A binder at this site on Streptomyces 3-hydroxyisobutyrate dehydrogenase faces two kinds of chemistry at once. Helices and strands present a largely aliphatic surface with few side chains to hydrogen-bond to, while the adjoining loops carry charged and polar groups that are costly to bury without a partner.

Target sequence: MSGTNRTPSSGQARPVVAVLGTGTMGEAMARNIAAAGVGLRAWNRNRAAAEPLVDAGAAVCDTPAEACQGADIVLTALSNEKVVADVMDQARDGLGGHTVWVQTCTVSPDGSRRLAELATRLNVAYVEAPLLGTKEPAVAGTLTILAASPPAGG

Starting nanobody (VHH): EVQLVESGGGVVQPGGSLRLSCAASGFDMRISITYWYRQAAGIERELIARIFPGGGTDYVDSVKGRFTISRDNSENTMYLQMNSLRAEDTGLYYCAKLPFTIAAPSVDLIWGQGTLVTVSS

Predicted complex (target, then binder):
């Protein structure tokens, strides 16, 4: 069993990603994250859908807030804007002031704006991530989304 | 194409200082989480420091108080100021980032090629 090689044993320091939503795409993304040697925390409304990720070394959590504790990135892989917003409200107390929220679910342009506004209220940086086969977000395009973080403090 | 290029490594006496640079292209460090790792001979790479988009930083205990990570946004470059160097700090130093394509079918840390730091007494 080589599960310890993904997590450096010295000091337990590693990048941590929380995956909120472990349907088909969320589970696949979570497994890819774990395979990259990144700490993985996972949550799903139906916990049984997240439990198989224990095999990949995930900490499967009972609440969105618990999953987000200590995460560098919180990735939402949920069904629609309303679900995303609800889950992120539940995650509020687990979000760090440095956390980057990566939102993967397709939403309308208005939905995108509403979620960015939510990120501001949650005091987290917000990135809409491209799916399958896409490049890093365009530099200019992502600055507006990251205005949810205080840019003057940076 | 995303690239990270480390520089600034060299040979230094114990107690000395070095400043490493990590020049980035193909992405904006202001909106990314970037990391410093190091690798001593025969040991797995270890994460030692990270800097967040908002400028927050985090360090492992073994370097806390001696190493400082910083970022020059105008040059898209991250730095690691290493003070009070010790023999055990010898190793290959890498910068790395998590891609924002984290939802893609493959998620890998993106690595530079590394810069060698030798602390010799």
């Amino acid at each position: 069993m080589s599960g310890t090689n993904r997590t450096p044993s010295s000091g337990q320091a590693r990048p941590v990603v929380a995956v909120l939503g472990t349907g088909t795409m969320g589970e696949a993304m979570a497994r890819n994250i774990a395979a990259a040697g990144v700490g993985l925390r996972a949550w799903n409304r139906n916990r049984a859908a997240a439990e198989p990720l224990v095999d990949a070394g995930a900490a499967v959590c009972d609440t969105p807030a618990e999953a987000c504790q200590g995460a560098d990135i919180v990735l939402t892989a949920l069904s629609n804007e309303k679900v995303v917003a609800d889950v992120m409200d539940q995650a509020r107390d687990g979000l760090g002031g440095h956390t980057v929220w990566v939102q993967t679910c397709t939403v309308s342009p208005d939905g995108s704006r509403r979620l960015a506004e939510l990120a501001t209220r949650l005091n987290v940086a917000y990135v809409e991530a491209p799916l399958l086969g896409t490049k890093e977000p365009a530099v200019a395009g992502t600055l507006t989304i990251l205005a949810a973080s205080p840019p003057a403090g940076g | 194409e995303v690239q990270l290029v480390e520089s600034g490594g060299g040979v230094v006496q114990p107690g000395g200082s070095l400043r490493l640079s990590c020049a980035a292209s193909g992405f904006d460090m202001r909106i990314s989480i970037t990391y410093w790792y190091r690798q001593a001979a025969g040991i797995e790479r270890e994460l030692i420091a990270r800097i967040f988009p908002g400028g927050g930083t985090d360090y492992v205990d073994s370097v806390k108080g001696r190493f400082t990570i910083s970022r020059d946004n105008s040059e898209n470059t991250m730095y690691l100021q290493m003070n009070s160097l010790r023999a055990e700090d010898t190793g290959l130093y890498y910068c790395a980032k998590l891609p924002f394509t984290i939802a893609a079918p493959s998620v890998d840390l993106i690595w530079g090629q590394g810069t060698l730091v030798t602390v010799s007494s």

All structures and changes in binding described here come from computation, with none measured. Numbering runs sequentially along each chain and follows no antibody scheme. Each variant is made from the incumbent, the best design up to that point.

Given P53I/F100V/A104K, binding to the target is predicted to drop sharply. In the starting design, the binder's Pro53 and Phe100 both rest on target Val100, with the ring also reaching target Val127 and Pro137. The variant cannot be placed reliably, so lost nonpolar contact and the new charge are only possible causes.

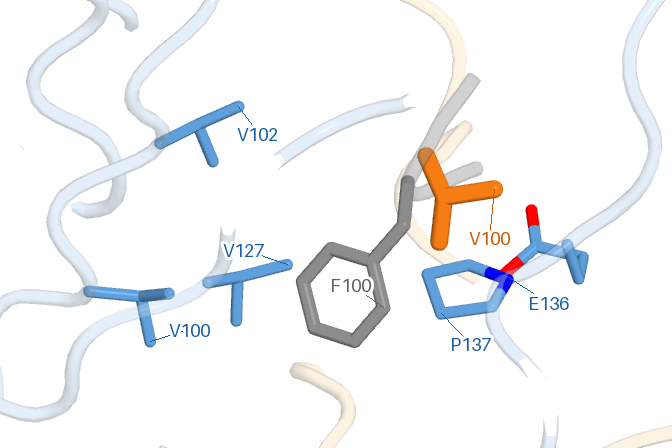
F100V laid onto the earlier pose, with the old side chain gray, the new one orange, and target residues including Val100, Val127 and Pro137 blue. Throughout, dashed lines are the polar contacts of just the one model drawn; a bond that most other predictions lack is treated as absent in the text.

With G56Y/F100I/D108P, predicted binding improves, and this variant becomes the incumbent. Tyr56 in CDR2 lies against target His98, and Pro108 in CDR3 against target Ala36, both scarcely touched from these positions before. Binder Ile100 keeps only target Val127 of the ring's partners, while a shift in pose brings binder Pro53 onto target Ala125.

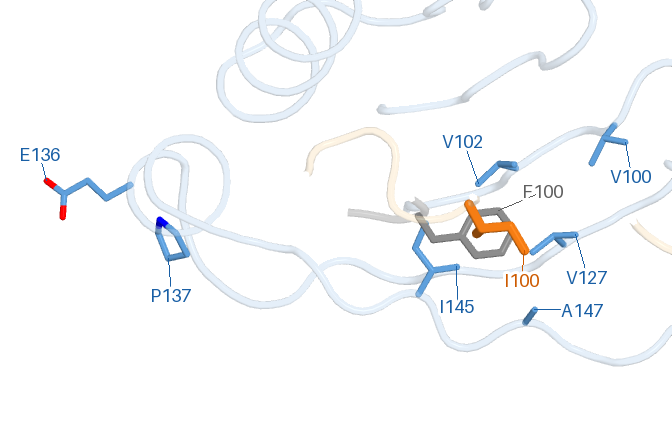
F100I near target Val100, Val127, Glu136 and Pro137.

Set against the incumbent, Y35W/L98K/T101I is far inferior in modelled binding. No dependable pose emerges. Tryptophan may not fit where CDR1's Tyr35 meets target Pro15 and hydrogen-bonds to target Asp72, and lysine puts a charge where binder Leu98 lies on target Ile73.

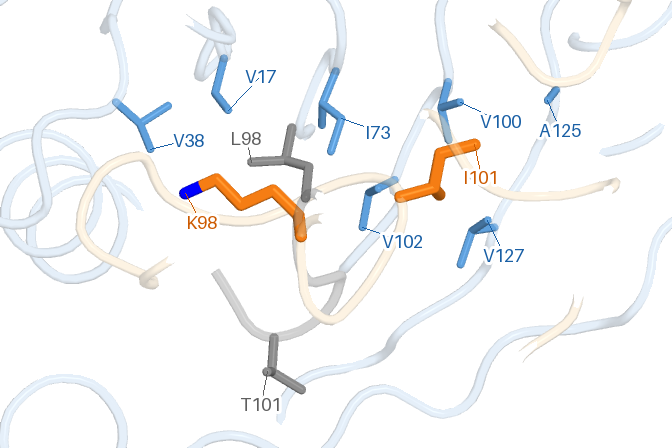
T101I and L98K laid onto the earlier pose, near target Val17, Val38 and Ile73.

Predicted affinity after Y56G/P108D is reduced. Undoing these two edits while keeping binder Ile100 shows that the pair contributes. Binder Asp108 still reaches target Ala36, whereas Gly56 all but loses target His98, which suggests that the tyrosine matters more.

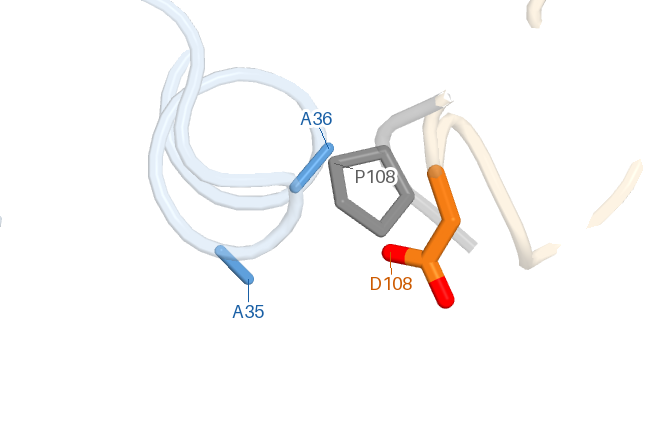
P108D beside target Ala35 and Ala36, with the old binder laid onto the new pose.

The prediction places G54N/I100L above the incumbent, and both edits carry forward. Where glycine had no steady partner, Asn54 in CDR2 hydrogen-bonds to the backbone of target Gly97 and leans on target His98. In the adjusted pose, binder Leu100 keeps target Val127 and adds target Pro137 and a backbone hydrogen bond to target Glu136. Either edit could account for the gain.

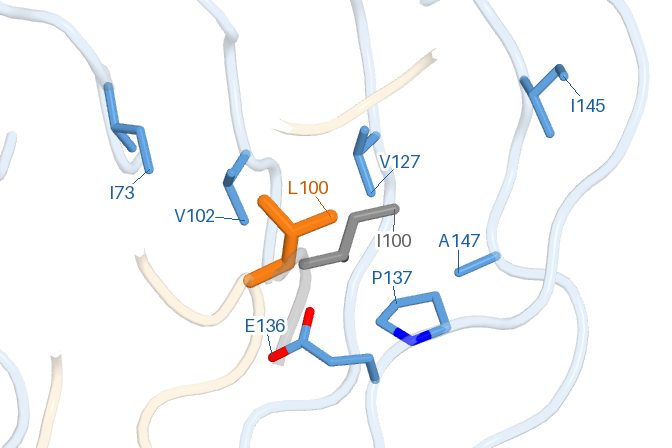
I100L near target Val127, Glu136 and Pro137.

Binding is expected to drop steeply given Y35I/F52H/A104T. Binder Ile35 still touches target Pro15 but has no hydroxyl for target Asp72. In CDR2, His52 keeps the phenylalanine's partners, target Asp72 and His98, and adds hydrogen bonds to both, while binder Thr104 only grazes a target helix. Losing the tyrosine is a plausible cause, though it is not isolated.

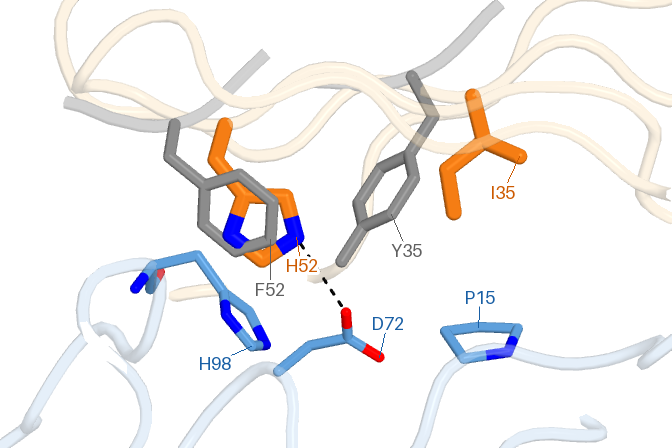
F52H and Y35I with target Pro15, Asp72 and His98.

With R30L/L100V, modelled binding suffers. Position 30 in CDR1 has no lasting contact before or after. Binder Val100 trades the leucine's partners, including the backbone bond, for target Val102 alone, so the shorter side chain probably fills this nonpolar surface less well.

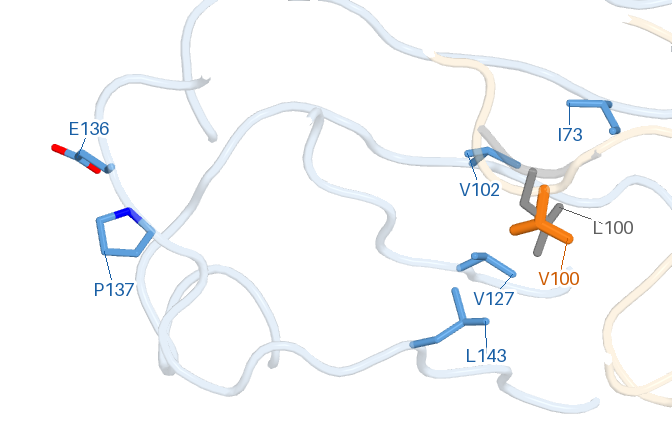
L100V near target Val102, Val127 and Pro137.

Compared with the incumbent, G26P/R30S/I102F is indistinguishable in predicted binding and is not kept. Neither new CDR1 residue engages the target. In CDR3, Phe102 retains the isoleucine's contact with target Ile33 and adds target Met29 and Leu75, yet the wider contact brings no evident net gain.

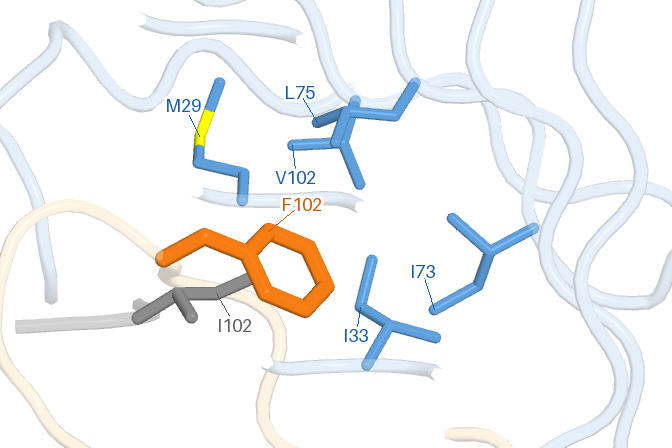
I102F among target Met29, Ile33 and Leu75, with the old binder laid onto the new pose.

Computed affinity after D28Y/R50F/T101D is greatly reduced. In the incumbent, Arg50 of CDR2 forms a salt bridge with target Asp72 and a hydrogen bond to the backbone of target Arg14, and phenylalanine's ring can make neither. Binder Asp101 might also be repelled by target Glu136. Without a trustworthy pose, both explanations remain inferences.

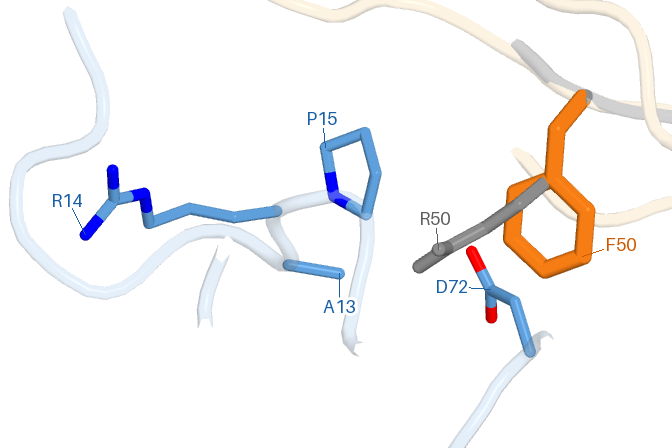
R50F laid onto the earlier pose, near target Arg14, Pro15 and Asp72.

Modelling puts L100N/A103M below the incumbent. Binder Asn100 gives up the leucine's contacts and merely brushes target Ile145, as might be expected of an amide facing nonpolar side chains. Binder Met103 exchanges the alanine's target Leu132 for Met29, Leu143 and a backbone bond to Asn32, but the pose moves and binder Pro108 leaves target Ala36.

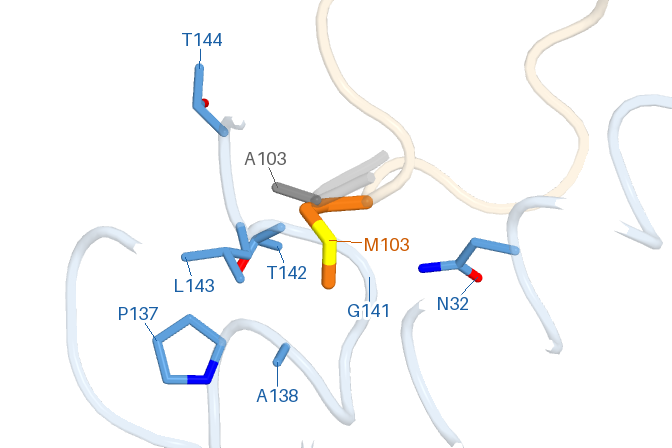
A103M near target Asn32, Pro137 and Leu143.

Given F52G/L100V/P105L, predicted binding drops a long way. Glycine removes the CDR2 ring that covers target Asp72 and His98, and binder Val100 only skims the target's strands. Binder position 105 makes marginal contact with either side chain. New contacts appear elsewhere as the pose shifts, but apparently cannot make up for the lost packing.

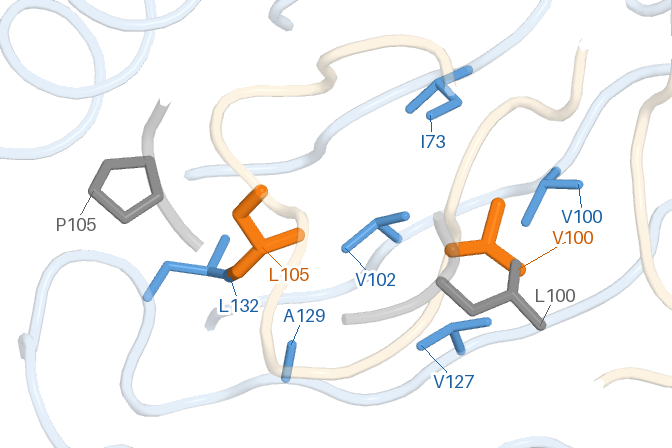
L100V and P105L with target Ile73, Val100 and Val127, the old binder laid onto the new pose.

As for L109G/I110G, computed binding suffers badly. Binder Leu109 loses its hold on target Val38, and Ile110 its faint touch on target Glu136. That seems little for so large an effect, so two adjacent glycines may also loosen the base of CDR3.

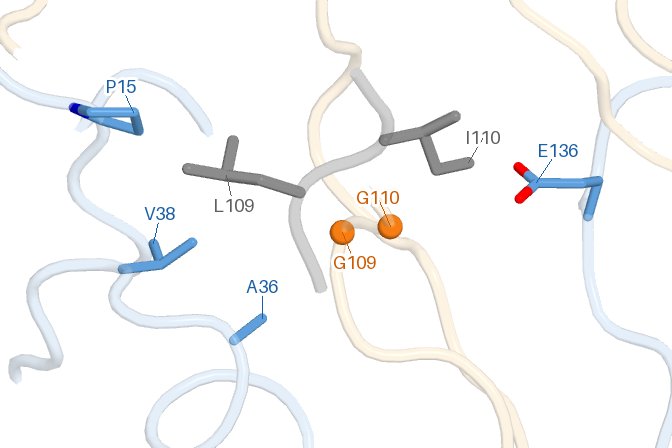
L109G and I110G near target Pro15, Ala36, Val38 and Glu136.

Measured against the incumbent by prediction alone, D28S/I33T/A103S is far inferior. In the incumbent, CDR1's Ile33 spans target Asp72, Ile73 and Val100, binder Ala103 meets target Leu132, and binder Asp28 has no steady partner. The variant finds no convincing pose, perhaps because two nonpolar contacts now carry hydroxyls.

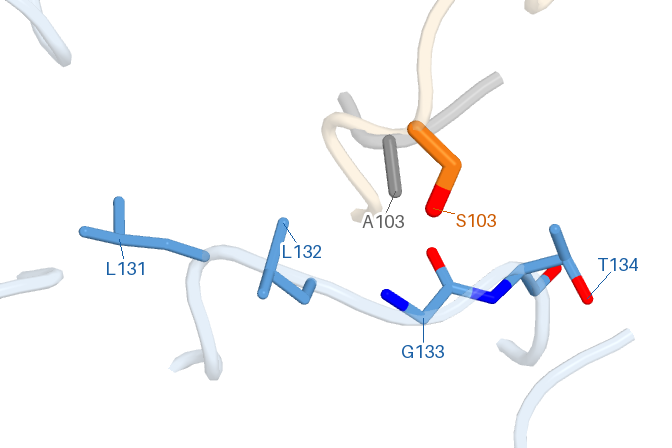
A103S laid onto the earlier pose, near target Leu131, Leu132 and Thr134.

Expected affinity after I102V/A103Y is reduced. As the pose changes, binder position 102 moves from target Ile33 to Met29 and gains a backbone bond to target Asn32, while binder position 103 moves from target Leu132 to Met25. These exchanges do not clearly explain the loss.

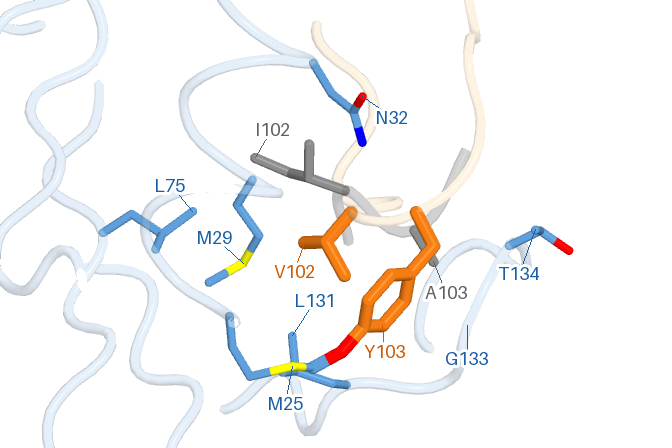
A103Y and I102V near target Met25, Met29 and Asn32.

The calculation ranks P99D/L100F/T101S above the incumbent, and all three edits are kept. In a shifted pose, binder Phe100 sits on target Ile73, Leu75 and Val102, in place of the leucine's contacts with target Val127, Glu136 and Pro137. Binder Asp99 and Ser101 lose their predecessors' fleeting contacts. The large ring plausibly suits these aliphatic strands, but the starting design has it too, with other partners, so its neighbours may help position it.

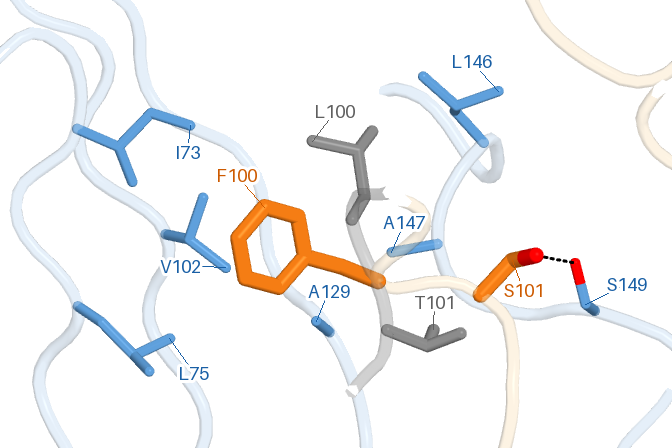
L100F and T101S near target Ile73, Leu75 and Val102.

Given N54Q/P105I, binding is predicted to fall heavily. Binder Gln54 preserves the asparagine's contacts with target Gly97 and His98. The incumbent's Pro105, however, nestles against target Met25, Ala28 and Met29 with a backbone bond to target Asn32, and isoleucine loses all of this as the pose shifts. The proline edit is therefore the likelier cause.

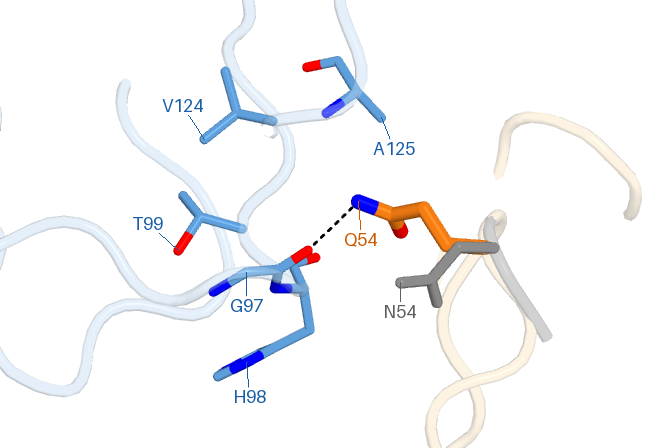
N54Q beside target Gly97 and His98.

The best design overall is the P99D/L100F/T101S variant. It differs from the start by G54N/G56Y/P99D/T101S/D108P, is predicted to bind far better, and has a confidently modelled interface.

Final sequence: EVQLVESGGGVVQPGGSLRLSCAASGFDMRISITYWYRQAAGIERELIARIFPNGYTDYVDSVKGRFTISRDNSENTMYLQMNSLRAEDTGLYYCAKLDFSIAAPSVPLIWGQGTLVTVSS

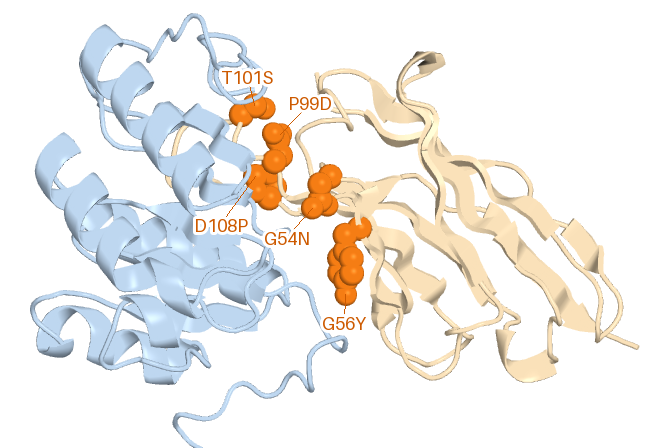
The whole final complex, with the target pale blue, the binder pale orange and side chains that differ from the start as orange spheres.

Around target Asp72, the predictions favor a binder with Arg50 for the salt bridge and Tyr35 for a hydrogen bond, flanked by nonpolar Ile33 and Phe52. They favor the binder's Asn54 amide and Tyr56 ring at target Gly97 and His98. In CDR3 they prefer a large hydrophobic residue at 100 against the target's strands, alanine at 103, prolines at 105 and 108, and nonpolar Leu109 and Ile110 at the base. Most of these preferences rest on combined edits. On the same evidence, the things to avoid are valine or asparagine at binder position 100, bulk at 103, glycines or polar groups in place of nonpolar contacts, and removal of the partners of target Asp72.